Substitutions in a minibinder against a Paenibacillus SLH domain-containing protein

The target was an SLH domain-containing protein from Paenibacillus.

Target sequence: MHVKKLIITTSMALLLCSASLHSAMAFDDVNNAQGQVIQELQQQGVLSGIDGNHFAPEKDLSYAQAVTMLVNAFDLNLDTIRFIKMPVPTDMYKNAKDDAWYADALVNSYYNDVKLPQDVHPGAAITREEFAGLLMKTLESKGNFPMIKLEPVTIKDNNQLKPELQGAVQRMLHYQIAELNGDGTFHPQSAITRWDAAQWLAHSLKLMEQKGTTNADQTS

Starting binder sequence: ERAEKRRRVEAARAEYEALLRELPPAERRRLARRNPFADGNLDDLDSILAFGAGRIARLERRIRRR

A model of the two together, with the target as the first chain:
Amino acid sequence: MHVKKLIITTSMALLLCSASLHSAMAFDDVNNAQGQVIQELQQQGVLSGIDGNHFAPEKDLSYAQAVTMLVNAFDLNLDTIRFIKMPVPTDMYKNAKDDAWYADALVNSYYNDVKLPQDVHPGAAITREEFAGLLMKTLESKGNFPMIKLEPVTIKDNNQLKPELQGAVQRMLHYQIAELNGDGTFHPQSAITRWDAAQWLAHSLKLMEQKGTTNADQTS
Amino acid sequence: ERAEKRRRVEAARAEYEALLRELPPAERRRLARRNPFADGNLDDLDSILAFGAGRIARLERRIRRR
């Protein structure tokens, strides 16, 4: 009896299991949990890193980047709209550039009712409350989201939140798309980071997938 | 660094433009006028790379469904 053959076979099985565990991280500047979220968004065509090794999770997000994330994530397009003259960003946004990388995203978001202020500077940092408002507007326009009658979440810095955005932030917290900071604050006027925007967007897409609302787009 | 990022943008542009040629002419012309990879602002290479791959993947999926 050759006991050595049994030992060799067992060793090959362990090597195969080890190989599958090493695929968790694509970027040097994120942890494993962040990397898994980012990889899922990449597979969906939503976003990618800034180079082969870096995501830049703590970098501020611009208005142009924010609407581009939403355009990519929710497939905001112009396929059902016919224009006599194709719009350019400066038709809606006086501080935009018509030949910039974001030009398509500004037009597509606008005609899908995801609008920025007319005087926006597209390269400026978007705030947490502004991104929350755009995200919830976009998400809720794409499906049959239930109206939730829940008790308001206590937000310690609610007085810094614009009144017209309070409902969107409350729904976002109830859906568990975002969490309050450990001290109970939201920091609505702070710039949102690339990671926070990616995380909130990933949670939103998972919620939309669970509702099955993506298939309803065929009838509109 | 920047030279590598430029090469990646140029490769992505070529891939995107090849995919555009698979579309019906009217749709091709519409998308070609607003090519995100044609931006000459080199300070935004990170943004182009961060969002360009998703634009390509979405276009590929649209073409396959046809």

All structures and binding outcomes here were computed predictions, with no affinity measurements behind them.

Variant 1. Asp44 to Gly and Arg61 to Asn were made in binder helix 3. Asp44 had lain against target Trp101 and hydrogen-bonded to it, while Arg61 had bonded to the backbone of target Gln44. The variant scored far below the starting design, which remained the current lead. It could not be placed reliably on the target. Glycine may have both removed packing and loosened the helix, but the two substitutions were not separated.

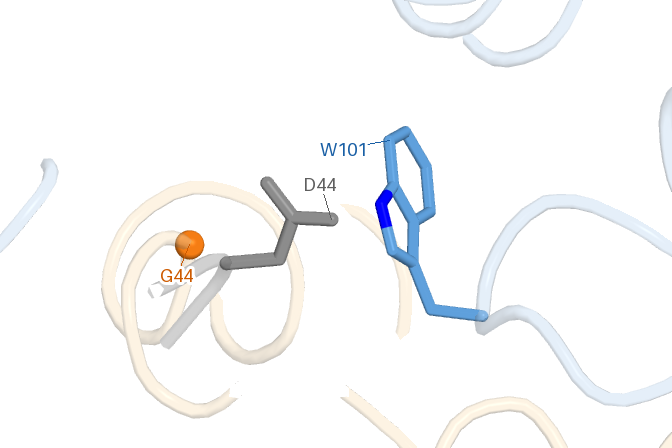
Asp44 to Gly beside target Trp101, overlaid on the earlier pose, with the old side chain gray, the new residue orange and the target blue. The close-ups each come from a single predicted structure, whose polar contacts are dashed; a bond that most other predictions lack is treated as absent in the text.

Variant 2. Arg34 to Gln, in a binder loop, was combined with Arg55 to Glu and Arg61 to Trp in helix 3. Arg34 and Arg55 had formed salt bridges with target Asp104. Arg34 had also hydrogen-bonded to target Asn108 and the Pro87 backbone, and Arg61 to the Gln44 backbone. The combination underperformed badly in silico and was dropped. No dependable pose emerged. Removing positive charges near Asp104 and adding a negative one plausibly turned attraction into repulsion.

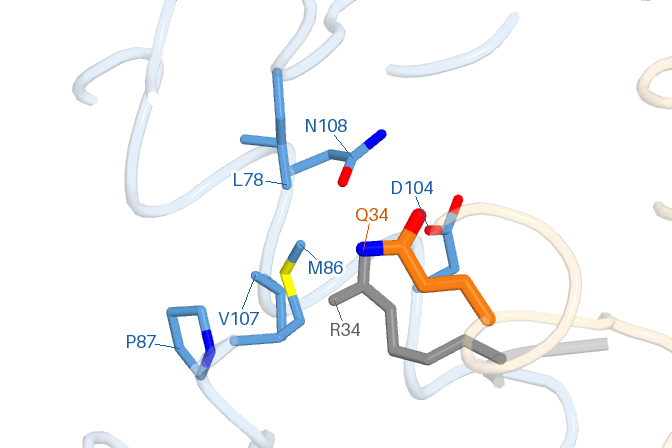
Arg34 to Gln, overlaid on the earlier pose, near target Pro87, Asp104 and Asn108.

Variant 3. The substitutions were Arg21 to Glu in helix 1 and Pro36 to Met in the loop. Arg21 had made no lasting target contact, and Pro36 had only grazed target Trp101. This variant outperformed the current lead in silico and replaced it. In a shifted pose, Met36 packed against Trp101, and binder Asn41 settled against target Ala100 and Trp101, hydrogen-bonding to the latter's backbone. Binder Arg61 lost its bond to Gln44. With Glu21 off the interface, fuller enclosure of the tryptophan seemed the likelier cause.

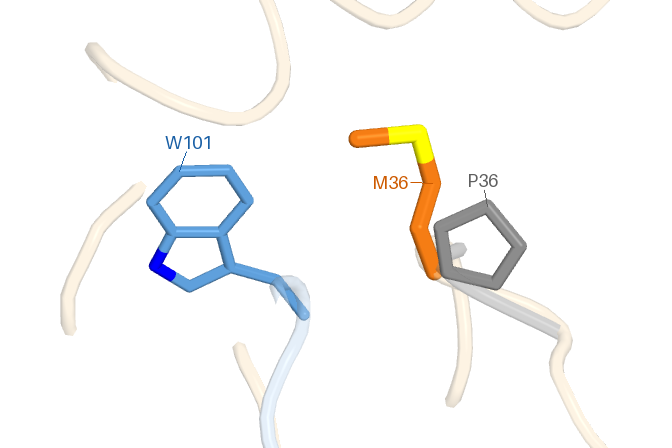
Pro36 to Met beside target Trp101.

Variant 4. Helix 3 received Asp46 to Thr, Phe51 to Val and Arg58 to Glu. Asp46 had touched target Ile50 and paired with Lys59. Phe51 had sat among target Leu47, Gln65, Thr68, Met69 and Trp101, and Arg58 had engaged target Asn72, Asp75 and the Leu76 backbone. The result fell far below the current lead, and no trustworthy complex was obtained. Valine was probably too small for the phenylalanine's pocket, although lost salt bridges and a glutamate facing Asp75 could also have contributed.

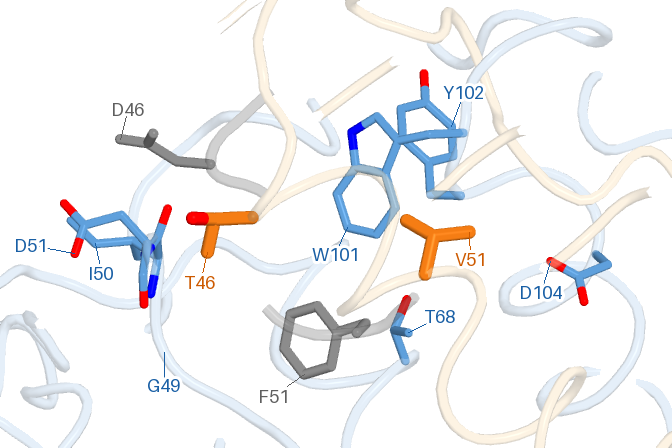
Phe51 to Val and Asp46 to Thr, overlaid on the earlier pose, near target Ile50, Thr68 and Trp101.

Variant 5. Phe51 to Gln was paired with Arg62 to Pro in helix 3, replacing the ring in that pocket and an arginine salt-bridged to target Asp79. The pair underperformed by a wide margin in silico. Its position on the target was uncertain. A polar amide would be a poor match for leucine, methionine and tryptophan surfaces, and proline tends to break helices, so either could have been responsible.

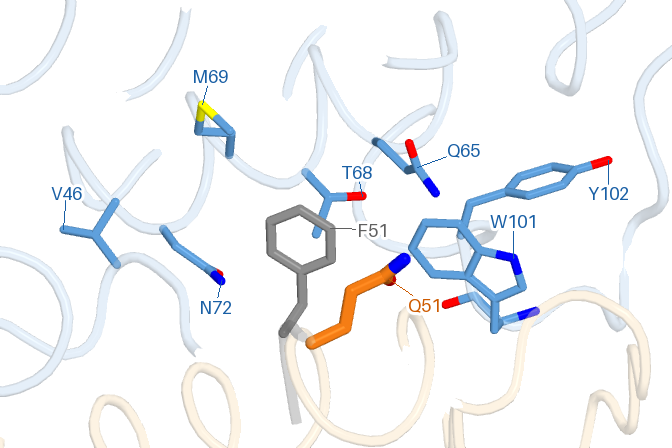
Phe51 to Gln, overlaid on the earlier pose, among target Gln65, Thr68, Met69 and Trp101.

Variant 6. Asp44 to Met was tested alone, at the helix 3 position that had touched and hydrogen-bonded to target Trp101. It scored below the current lead and was not kept. Methionine preserved the packing but not the hydrogen bond, suggesting that a short polar side chain suited this side of the tryptophan better than a longer hydrophobic one.

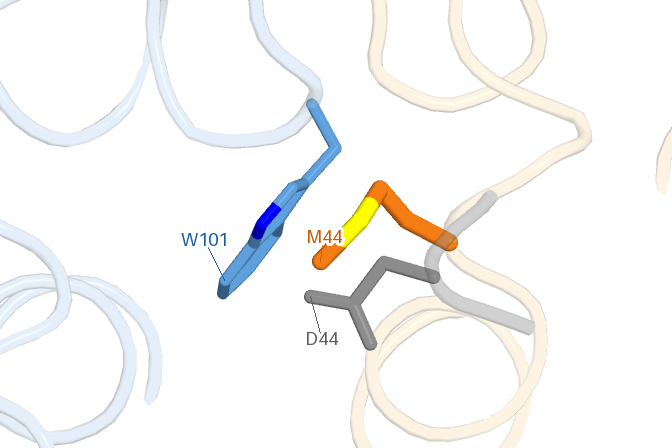
Asp44 to Met beside target Trp101, with the earlier binder overlaid on the new pose.

Variant 7. Ala12 to Leu in helix 1 accompanied Ala50 to Leu in helix 3. Ala12 had no persistent target contact, whereas Ala50 had shared a backbone-to-backbone hydrogen bond with target Ser48. The variant scored above the current lead, and both substitutions were carried forward. Leu50 kept that bond and reached target Arg194, whose long side chain offers nonpolar surface. This packing probably helped, though Leu12, still off the interface, might have steadied the binder's fold.

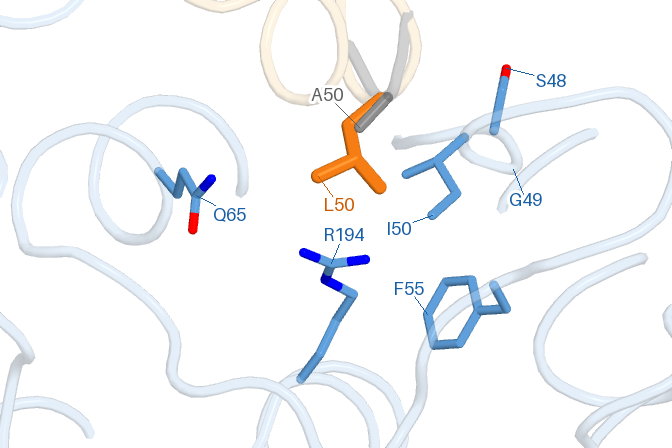
Ala50 to Leu near target Ser48, Phe55 and Arg194.

Variant 8. Asn41 to Ile in the loop was made with Leu50 to Gln. Asn41 had rested on target Ala100 and Trp101 and hydrogen-bonded to the Asp99 and Trp101 backbones; Leu50 had contacted target Ser48 and Arg194. In silico, the variant underperformed the current lead. Gln50 kept its contacts, touched target Ile50 and hydrogen-bonded to Arg194, but Ile41 offered only packing. Binder Arg34 also lost interactions with target Pro87, Ala103 and Asp104. The loop's lost polar bonds may have outweighed any gain at position 50.

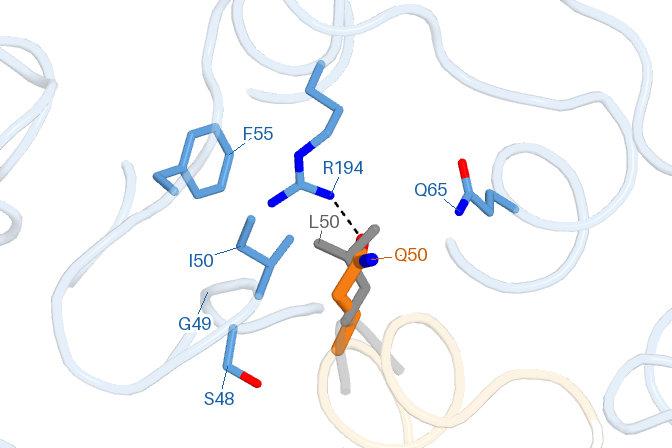
Leu50 to Gln near target Ser48, Ile50 and Arg194.

Variant 9. Lys5 to Val in helix 1 was combined with Phe51 to Trp. Lys5 had brushed target Ile50 and Asp51, and Phe51 had occupied the pocket beside target Trp101. The variant scored far below the current lead. Val5 made no stable contact, and Trp51 reached target Val46 but lost Trp101. As the pose shifted, the binder gained packing against target Phe55 and Ser48 while its Asp46, Leu49 and Leu50 lost packing against target Ile50 or Arg194. The larger ring probably displaced helix 3.

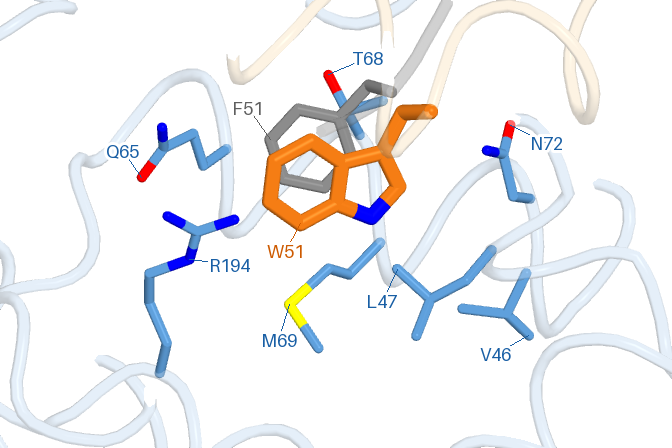
Phe51 to Trp among target Val46, Leu47, Gln65, Thr68 and Met69.

Variant 10. Arg33 to Ala, Asp39 to Asn and Gly40 to Ile altered loop residues that had no consistent target contact in the current lead. Together they outperformed it in silico and were retained. Asn39 only grazed target Asp99, while binder Arg34 and Asp44 lost hydrogen bonds to target Pro87 and Trp101, respectively. The contacts did not explain the gain; less repulsion near Asp99 or a stiffer loop were possibilities.

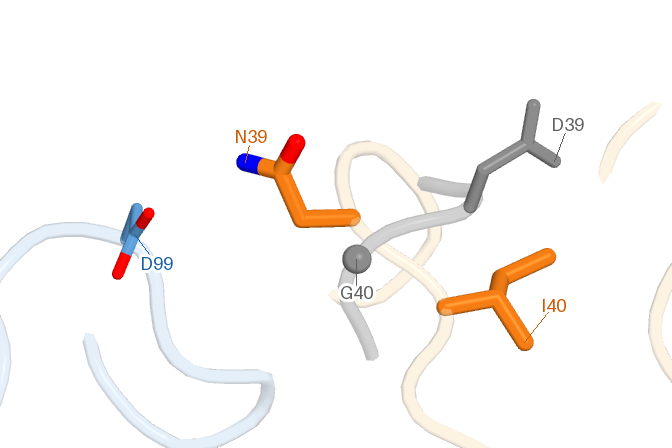
Asp39 to Asn and Gly40 to Ile with target Asp99.

Variant 11. Ser47 to Tyr and Phe51 to Asn were introduced in helix 3. Ser47 had hydrogen-bonded to target Gln65 and touched Trp101, both of which also bordered binder Phe51. This variant fell well below the current lead, with no reliable binding pose. Asparagine likely left the pocket underfilled and too polar, and tyrosine may have crowded a site that suited serine.

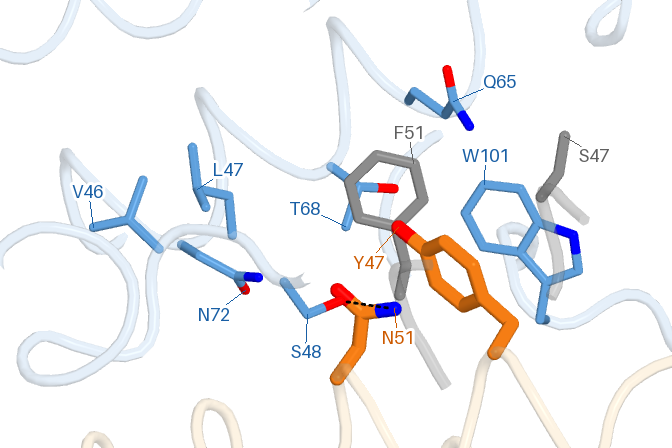
Phe51 to Asn and Ser47 to Tyr near target Leu47, Gln65, Thr68 and Trp101.

Variant 12. Leu49 to Phe changed a helix 3 residue that had leaned on target Ile50. The substitution underperformed in silico and was discarded. Phe49 kept that contact, reached target Asp51 and hydrogen-bonded through its backbone to target Ser48. These added contacts did not account for the decline, though a rigid ring may have fitted less comfortably than leucine.

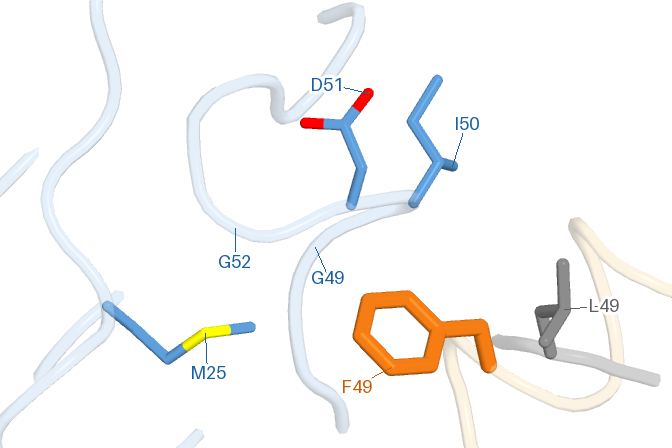
Leu49 to Phe near target Gly49, Ile50 and Asp51.

Variant 13. Met36 to Tyr replaced the loop methionine lying against target Trp101. The variant scored below the current lead. Tyr36 still met the tryptophan, and binder Asn39 gained packing against target Asp99, so the contacts gave no clear reason. Flexible methionine perhaps conformed to the indole ring more readily.

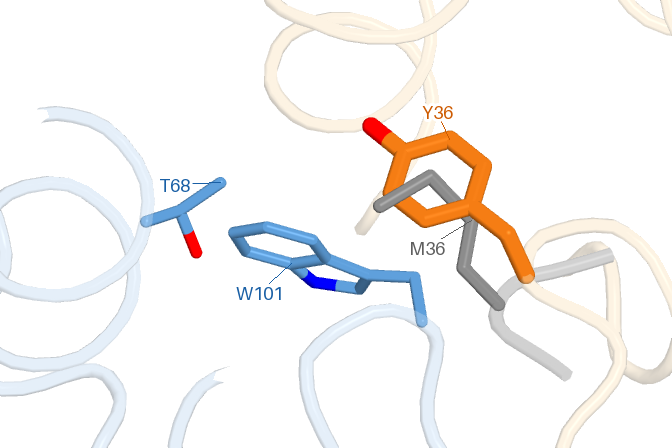
Met36 to Tyr with target Thr68 and Trp101.

Variant 14. Arg34 to Gly removed a loop side chain that, in the current lead, had merely rested against target Asp104. The variant outperformed that design in silico and took its place. Gly34 formed a backbone-to-backbone hydrogen bond with Asp104. Binder Arg30 gained a salt bridge to target Asp79, and binder Asn39 and Arg58 bonded to the backbones of target Asp99 and Leu76, respectively. Glycine's small size and conformational freedom probably let the loop settle closer.

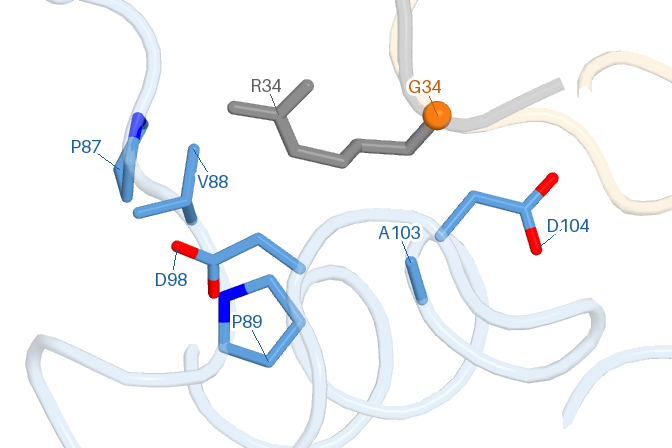
Arg34 to Gly near target Pro87, Ala103 and Asp104.

Variant 15. Met36 to Arg in the loop was paired with Arg55 to Gly in helix 3. Met36 had packed against target Trp101, while Arg55 had hydrogen-bonded to target Asn72 and formed a salt bridge with Asp104. The pair scored far below the current lead. Arg36 and Gly55 made only glancing contact with Trp101 and Asn72, respectively. Binder Leu50 reached target Leu47, but Arg30 left target Met86 and Asn39 lost its bond to the Asp99 backbone. Lost nonpolar packing and lost charge pairing were both plausible causes.

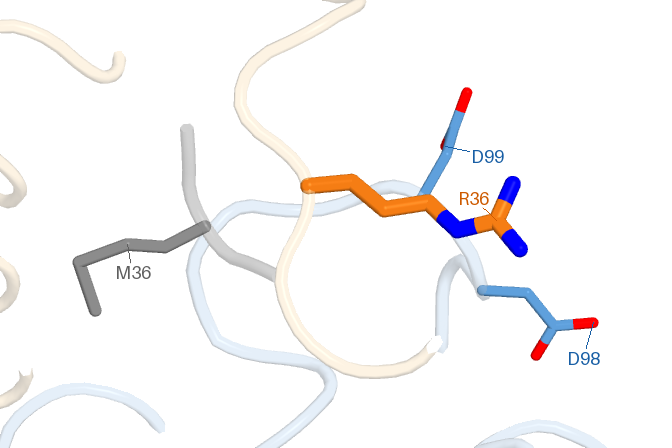
Met36 to Arg with target Asp98 and Asp99, the earlier binder overlaid on the new pose.

Variant 14 was the best design overall, scoring far above the start with a confidently predicted interface. It carried Ala12 to Leu, Arg21 to Glu, Arg33 to Ala, Arg34 to Gly, Pro36 to Met, Asp39 to Asn, Gly40 to Ile and Ala50 to Leu.

Final binder sequence: ERAEKRRRVEALRAEYEALLEELPPAERRRLAAGNMFANINLDDLDSILLFGAGRIARLERRIRRR

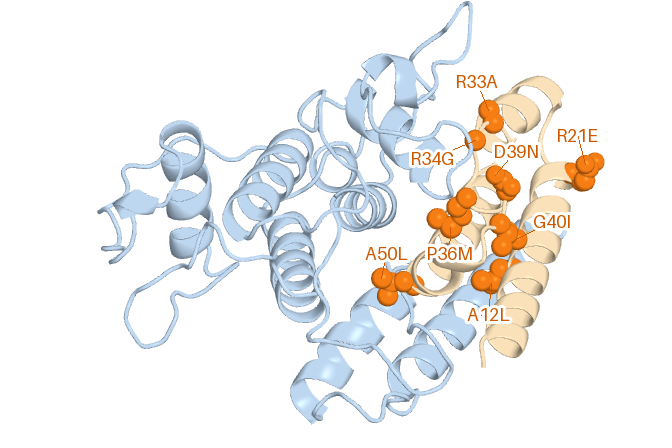
The final complex, with the target pale blue, the binder pale orange and side chains that differ from the start as orange spheres.

The predictions favored a binder centered on Phe51, seated among target Leu47, Gln65, Thr68, Met69 and Trp101. Every variant replacing it fared far worse, although each also carried other substitutions. Around target Trp101, the preferred binder residues were flexible, nonpolar Met36 and short, polar Asp44, alongside Ser47 and Ile48. Binder Leu49 supplied aliphatic packing against target Ile50, and binder Leu50 did so against target Phe55 and Arg194 while its backbone bonded to Ser48.

Beyond this core, the favored design met target Asp75, Asp79 and Asp104 with arginines at binder positions 30, 55, 58, 62 and 65. Its loop used Gly34 to approach the Asp104 backbone and neutral Asn39 to hydrogen-bond to target Asp99. The predictions argued against methionine at binder position 44, tyrosine at 36 and phenylalanine at 49. On the less direct evidence of combined substitutions, they also disfavored smaller, polar or bulkier residues at 51, acidic ones at 55 or 58, isoleucine at 41, arginine at 36, and new glycines or prolines in helix 3.